Scientist: The target is a Zn-ribbon domain-containing OB-fold protein from Halomicroarcula marina: MSPDQDQRRGHDAFLDAVDADDAFYVECSNGHGSLPPRRACPHCGDQQLAERSLPETGRVQAHTVVHVPTEEFAGRAPYVTAIADFGPVTLTGLVVDSRAEDVENGMTVAVDTDETPEGDTSALVFVPR

The starting binder is a nanobody, numbered sequentially along its chain: QVQLVESGGGLVQAGGSLRLSCAASGFTSSNYITWWYRQAPGKEREWVAAIISLDGNTWYADSVKGRFTISRDNAKNTVYLQMNSLKPEDTAVYYCNVSIIDGGFLGPPYWGQGTQVTVSA

Folding the sequences together gives this model.
Amino acid sequence: MSPDQDQRRGHDAFLDAVDADDAFYVECSNGHGSLPPRRACPHCGDQQLAERSLPETGRVQAHTVVHVPTEEFAGRAPYVTAIADFGPVTLTGLVVDSRAEDVENGMTVAVDTDETPEGDTSALVFVPR
Amino acid sequence: QVQLVESGGGLVQAGGSLRLSCAASGFTSSNYITWWYRQAPGKEREWVAAIISLDGNTWYADSVKGRFTISRDNAKNTVYLQMNSLKPEDTAVYYCNVSIIDGGFLGPPYWGQGTQVTVSA
């Protein structure tokens, strides 16, 4: 929970919260969940937003193994990209800490941070649970 | 305002083919995910295929793998679902669904009004 009158906002605030084991989403007064935390609900425009704890786990809704990457990801294949449903919000990212052949739809994952495929910044990833 | 218009549905005999289109307007980002969902009478809506327009990554439900192909034309902001080897169980209203992707987060989903696909025996 933000300590002062300013709520946590933006991509970096969410990633910092994940690193602090305090992952969250925001919920508007109409019950819509969203990320990244912005000033208004992207569903309905409501500006009465509250932080809620992100569910500790989500489910892989879809995944694909990339064997022939774009040039940006050259040398990193194979890797798995996934869409994961955390209930109030849906996220996309890489699945790490798993062999590609072990990733399945319906698999339970948690959010974590890791270096980007370029290896120079933190990024949102999914880890098996 | 994001708007989606599905087209290409119709009546076809089993074994036939149809190509659905989802034309999106009201945004200019190429970093979005399009889902095709379908809903048969008396059943829950189920996803069928998805594509991220930016990188072309695709996903398919097991029930349609090898028969359906999702693709995009970014110049027209349109996503297609090519449905081959159609079966009577593919009969449903098909909906496209779009979310803009921002840094790994999916924005609100937008839904089209749907297009009917009917596959006769």
């Amino acid at each position: 929970m933000s300590p002062d009158q300013d709520q946590r906002r933006g991509h970096d605030a969410f990633l910092d919260a994940v690193d602090a084991d305090d992952a969250f989403y925001v919920e508007c007064s109409n019950g819509h969940g969203s990320l990244p935390p912005r000033r208004a609900c992207p569903h309905c425009g409501d500006q009465q937003l509250a932080e809620r704890s992100l569910p500790e786990t989500g489910r892989v809704q879809a995944h694909t193994v990339v064997h022939v990457p774009t040039e940006e990801f050259a040398g990193r294949a194979p890797y798995v990209t996934a869409i994961a449903d955390f209930g109030p919000v849906t996220l996309t990212g890489l699945v790490v800490d798993s062999r590609a052949e072990d990733v399945e739809n319906g698999m339970t994952v948690a959010v974590d941070t890791d270096e980007t495929p370029e290896g120079d910044t933190s990024a949102l990833v999914f880890v098996p649970r | 305002q994001v708007q989606l218009v599905e087209s290409g549905g119709g009546l076809v005999q089993a074994g036939g083919s149809l190509r659905l289109s989802c034309a999106a307007s009201g945004f200019t980002s190429s970093n979005y995910i399009t889902w095709w969902y379908r809903q048969a009478p008396g059943k829950e809506r189920e996803w069928v295929a998805a594509i991220i327009s930016l990188d072309g990554n695709t996903w398919y439900a097991d029930s349609v793998k090898g028969r359906f192909t999702i693709s995009r034309d970014n110049a027209k902001n349109t996503v297609y679902l090519q449905m081959n080897s159609l079966k009577p169980e593919d009969t449903a209203v098909y909906y496209c669904n779009v979310s803009i992707i921002d840094g790994g987060f999916l924005g609100p989903p937008y839904w089209g009004q749907g297009t009917q696909v009917t596959v006769s025996a």

Where do they meet?

Colleague: The nanobody's I33, W35, N57 and W59, in CDR1 and CDR2, lie against target strands carrying Q61 to T64 and I83. CDR3 reaches the target's helical H11 and F14, strand residues T90 to T92, and loop residues L35, P36, R38, P42 and H43. All the structures and outcomes here come from computation, not from measurement.

Scientist: What happens with F105→W and P108→W in CDR3? F105 nestles among the target's H11, F14, L35, P36 and L91, and P108 rests on its P42 and H43.

Colleague: That mutant ranks worse than the start, which remains the running best. It has no reliable predicted pose. The larger rings may crowd the loop, but neither can be blamed separately.

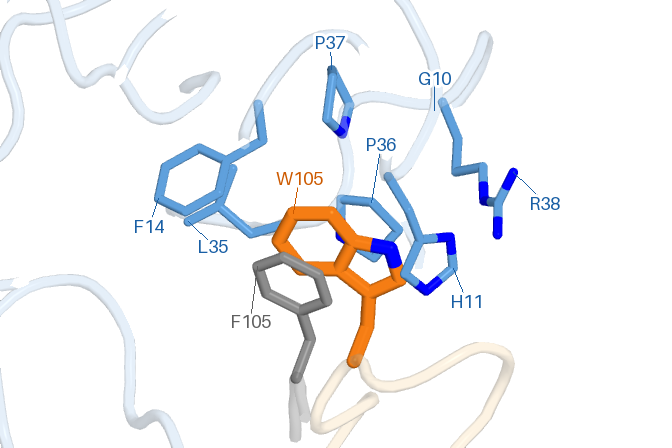
F105→W is overlaid on the earlier pose, with the old side chain gray, the new one orange, and target residues including H11, F14, L35 and P36 blue. The close-ups each come from a single predicted structure, whose polar contacts are dashed; the discussion ignores those that don't recur across predictions.

Scientist: And L54→R in CDR2 with S99→Q in CDR3? Neither original residue touches the target consistently.

Colleague: The pair scores above the start and becomes the running best, so both substitutions carry forward. The new residues make no steady contact either, which leaves the gain unexplained.

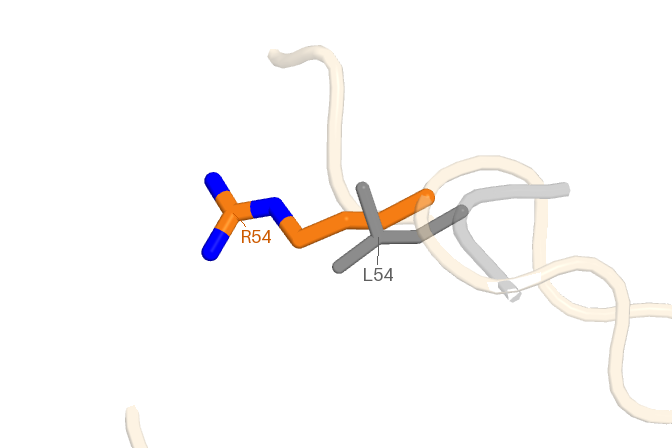
L54→R is shown with no target residue close enough to draw.

Scientist: D102 lies against the target's P36 and forms a salt bridge with its R38. Suppose we combine D102→P with P108→H, at the contact with P42 and H43.

Colleague: Predicted binding is far worse, and the pose is uncertain. Proline cannot pair with arginine, and moving a proline within CDR3 could also distort the loop.

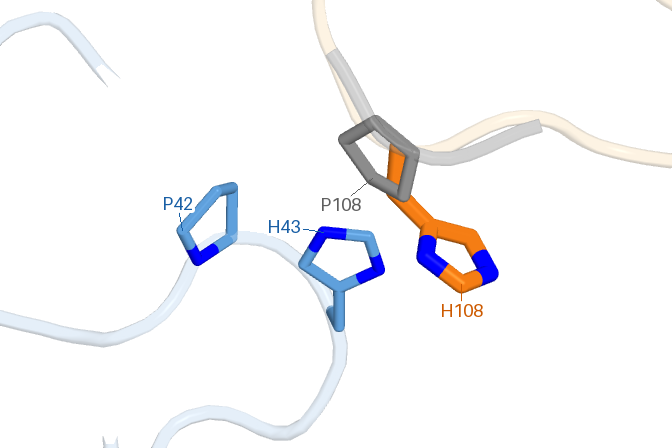
P108→H is laid onto the earlier pose beside target P42 and H43.

Scientist: What about F105→I alone, in the pocket running from target H11 and F14 to L91?

Colleague: It ranks below the running best. Isoleucine retains L35, P36 and L91 but loses H11 and F14. It is probably too short to reach the helix as the phenyl ring does.

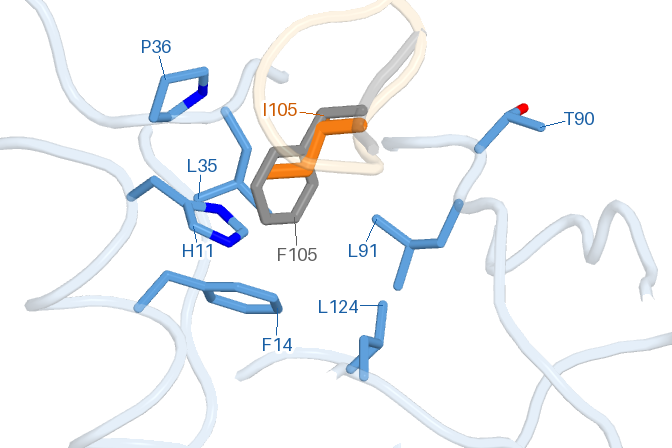
F105→I is shown among target H11, F14, L35, P36 and L91.

Scientist: How does F105→L fare in that same pocket?

Colleague: Far worse than the running best in the ranking, with no dependable pose. Being hydrophobic seems insufficient here, though the contacts don't explain why leucine falls further than isoleucine.

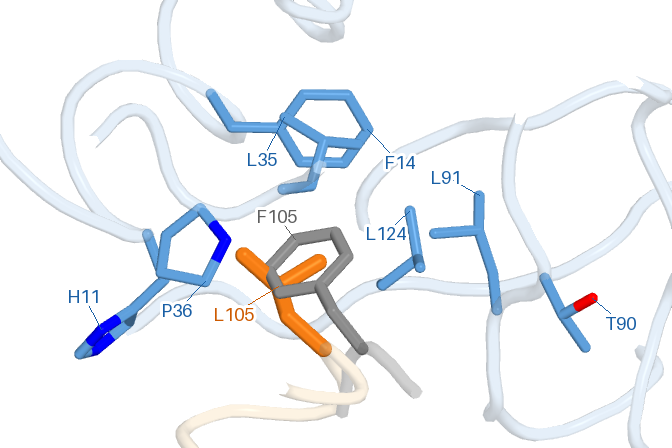
F105→L is shown near target H11, F14, L35, P36 and L91.

Scientist: In CDR2, N57 only grazes the target's V66 and T81. What does N57→G do?

Colleague: It scores about the same, so N57 stays. Glycine brushes those residues and T64. Elsewhere, the binder's R54 gains a salt bridge to target E72 and a hydrogen bond to T70, while its W35 and W47 lose packing on Q61 and A62, respectively. The asparagine side chain appears to contribute little.

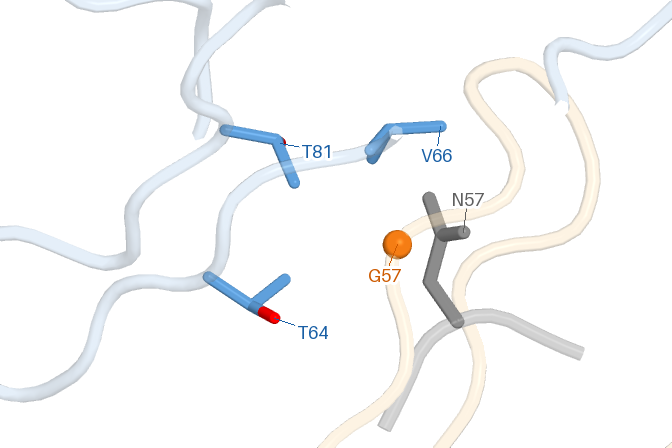
N57→G is shown beside target T64, V66 and T81.

Scientist: Take G103→L with L106→R. In CDR3, G103's backbone hydrogen-bonds to target H11, while L106 packs against T90 and pairs with its backbone.

Colleague: This mutant is predicted to bind worse, and the pose shifts. L103 touches the target's H11, F14, L35 and L124, and R106 moves to its G33, P88 and V89. Both form new backbone bonds, but the binder's F105 loses H11 and F14, and its G104 loses a backbone bond to T92. Leucine may be competing for the phenylalanine's pocket.

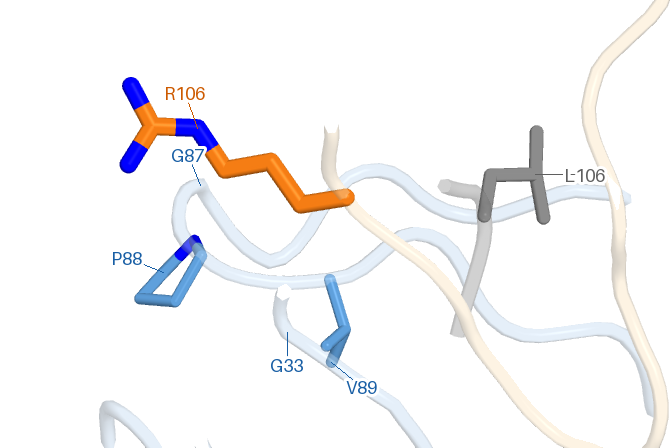
L106→R is shown near target G33, P88 and V89, with the old binder laid onto the new pose.

Scientist: And L106→I by itself, at that contact with target T90?

Colleague: It scores below the running best. Isoleucine keeps the backbone bond and touches I83, L91 and T92 as well as T90, so the contacts don't account for the drop. Branching next to the backbone might fit awkwardly here.

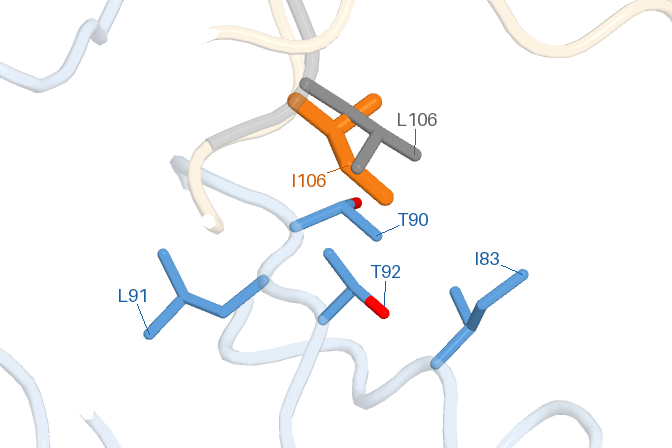
L106→I is shown with target I83, T90, L91 and T92.

Scientist: What if P108→A is the only substitution, where proline rests on target P42 and H43?

Colleague: The mutant ranks worse. Alanine just skims H43, although the binder's Y37 gains a hydrogen bond to target Q61. Proline's ring likely supplies both packing and a restraint on the loop.

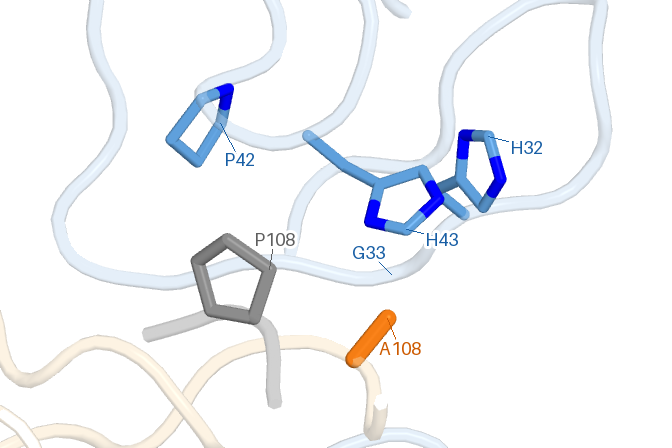
P108→A is shown beside target P42 and H43.

Scientist: Consider D102→V, at the position that touches target P36 and pairs with R38.

Colleague: That scores far below the running best, and no trustworthy pose emerges. Valine is similar in size but uncharged. As with the proline mutant, losing the partner for R38 is a plausible cause.

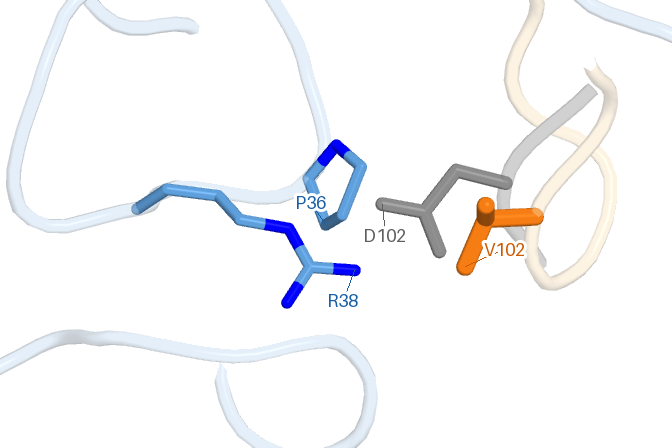
D102→V is shown near target P36 and R38.

Scientist: How about N57→G with G103→M? The first site grazes target V66 and T81, and the second bonds to H11 through its backbone.

Colleague: Together they are predicted to bind worse. G57 brushes T64, and M103 packs against H11 without the hydrogen bond. Since N57→G alone was neutral, methionine is the likelier cause, perhaps because it displaces that bond.

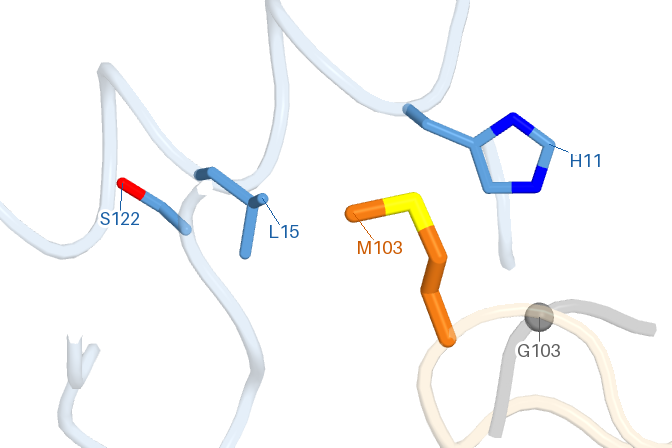
G103→M is shown with target H11, L15 and S122.

Scientist: The binder's W35 covers target Q61 and I83, and its L106 lies along T90. What comes of W35→M with L106→T?

Colleague: They rank far worse, with the binder's placement unresolved. Methionine gives up a broad aromatic face, and threonine is smaller, more polar and branched like isoleucine. Either could be responsible.

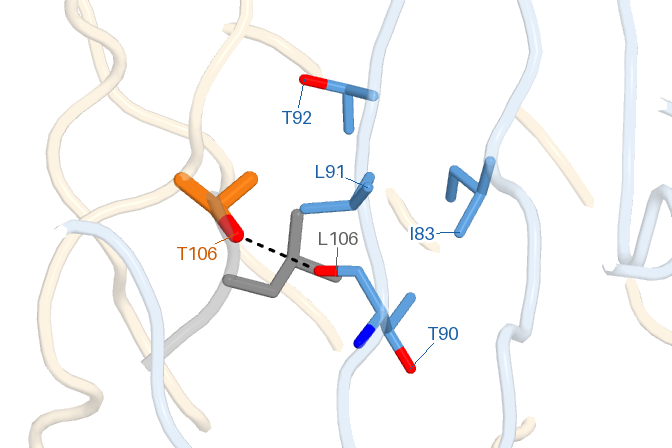
L106→T is shown near target I83, T90, L91 and T92.

Scientist: Now W59→R with F105→V. W59 in CDR2 spreads over target A62, H63, T64 and I83, and F105 fills the pocket by the helix.

Colleague: The score falls far below the running best, and the pose is unreliable. Each patch loses an aromatic ring, which probably undermines packing in both, but their effects can't be separated.

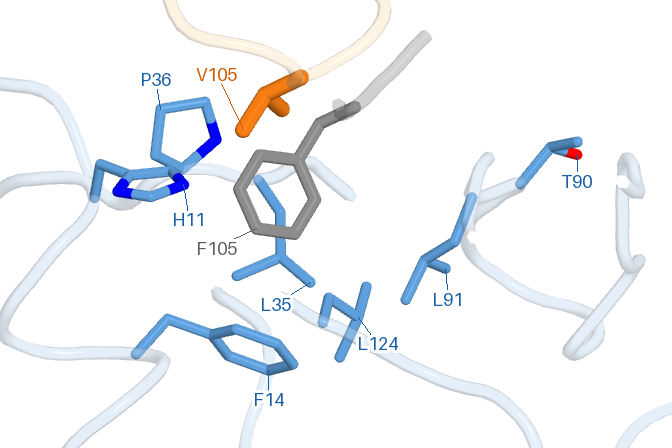
F105→V is laid onto the earlier pose among target H11, F14, L35, P36 and L91.

Scientist: What of F105→T in that pocket, together with P108→W over target P42 and H43?

Colleague: This one ranks worse. W108 still touches both residues, but T105 holds only L35 and L91. A small polar side chain presumably leaves the pocket underfilled, though tryptophan may share the cost.

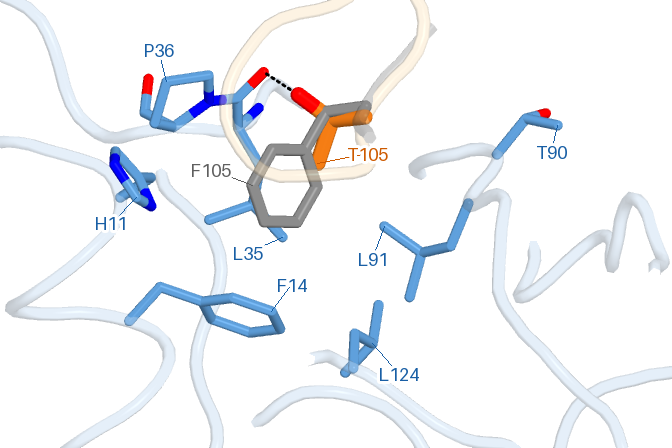
F105→T is shown among target H11, F14, L35, P36 and L91.

Scientist: D55 in CDR2 lightly touches target T70, and Y110 in CDR3 lightly touches P42. What about D55→H with Y110→G?

Colleague: The mutant is predicted to bind far worse and has no well-defined pose. Such faint contacts don't explain that. Replacing tyrosine with flexible glycine might loosen the base of CDR3.

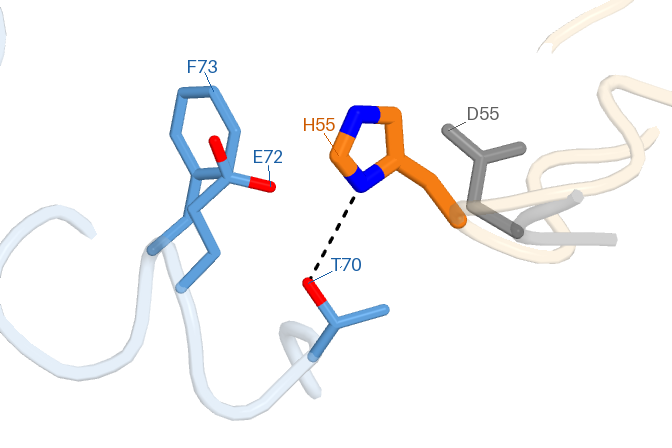
D55→H is shown near target T70, E72 and F73.

Scientist: And W59→F, on the strand surface formed by target A62, H63, T64 and I83?

Colleague: It scores far above the running best and takes its place. Phenylalanine keeps those contacts and adds T81, while the backbone of the binder's T58 gains a hydrogen bond to T64. The smaller ring may let CDR2 settle closer to the strands.

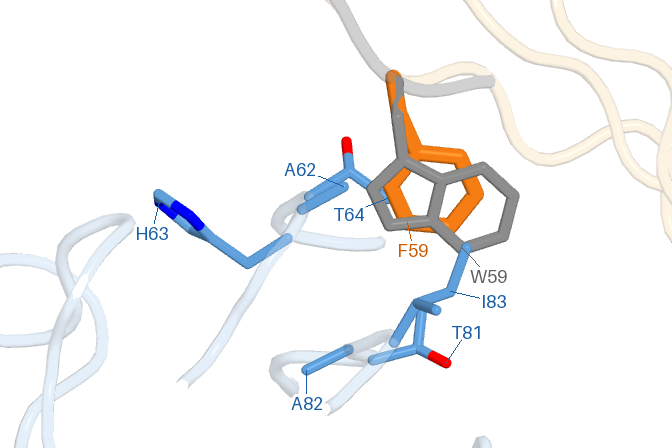
W59→F is shown against target A62, H63, T64, T81 and I83.

Scientist: With F59 in place, what do N57→K and G103→D do? N57 skims target T64, V66 and T81, and G103 has its backbone bond to H11.

Colleague: The mutant ranks about level, so neither is kept. K57 packs on V66 and T81. D103 retains the H11 bond, packs there too, and forms a salt bridge with R38. Other hydrogen bonds appear, but the binder's I33, F59 and L106 lose packing on I83, T81 and T92, respectively. The gains and losses may cancel.

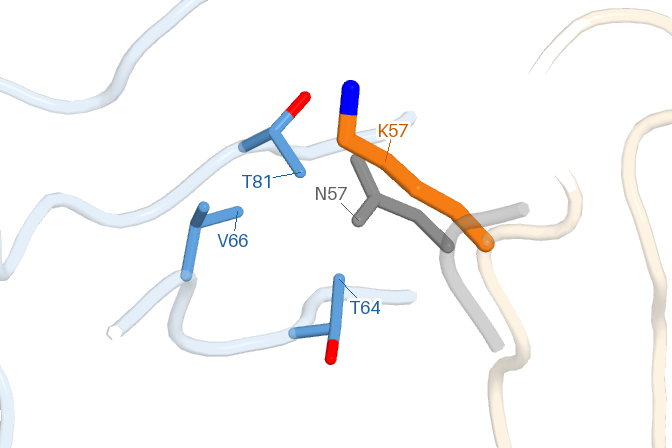
N57→K is shown beside target T64, V66 and T81.

Scientist: How does F105→W do with P108→Y, replacing the ring in the H11 and F14 pocket and the proline on P42 and H43?

Colleague: It scores below the running best. W105 touches the same target residues as phenylalanine. Y108 packs on H43 and hydrogen-bonds to it but loses P42, and the binder's Y37 gains a bond to Q61. A tight pocket or the missing proline could explain the decline.

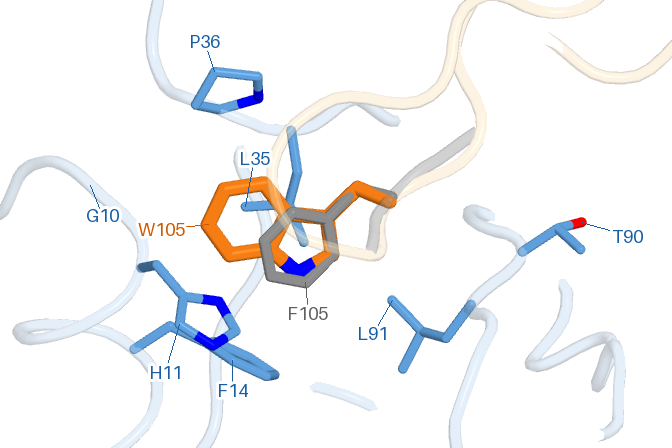
F105→W is shown among target H11, F14, L35, P36 and L91.

Scientist: So which design comes out best overall?

Colleague: The one carrying L54→R, S99→Q and W59→F, which ranks far better than the start and has a confidently predicted interface: QVQLVESGGGLVQAGGSLRLSCAASGFTSSNYITWWYRQAPGKEREWVAAIISRDGNTFYADSVKGRFTISRDNAKNTVYLQMNSLKPEDTAVYYCNVQIIDGGFLGPPYWGQGTQVTVSA

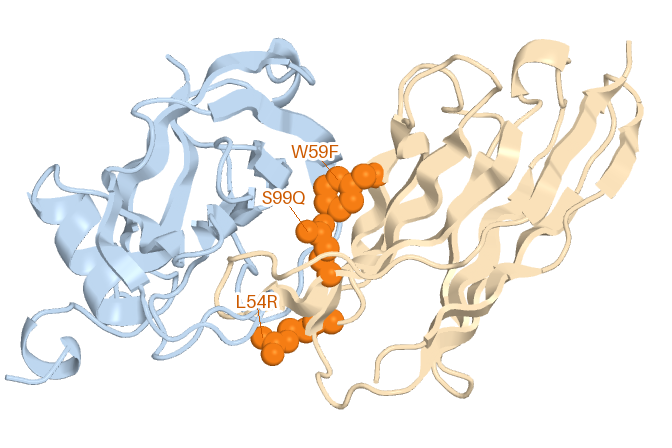
The final complex is shown with the target pale blue, the binder pale orange, and side chains that differ from the start as orange spheres.

Scientist: What does this target want from a binder?

Colleague: The predictions favor two aromatic anchors. Phenylalanine at binder position 59 covers the strands around target A62, T64, T81 and I83, flanked by the binder's I33, W35 and W47. Phenylalanine at 105 spans the pocket from target H11 and F14 to L35, P36 and L91.

Around that second anchor, they favor an acidic D102 facing target R38, glycines at 103 and 104 with backbone bonds to H11 and T92, leucine at 106 along T90, and proline at 108 against P42 and H43. Position 57 is tolerant, and 103 accepts aspartate, at least alongside K57. R54 and Q99 help as a pair, for reasons that remain unclear.

The predictions argue against aliphatic replacements for F105, removing the charge at 102, isoleucine at 106 and alanine at 108. Bulky hydrophobic residues at 103, tryptophan at 105 and large rings at 108 also look unfavorable, though they appear only in combinations. Extra contacts alone are no sign of better predicted binding.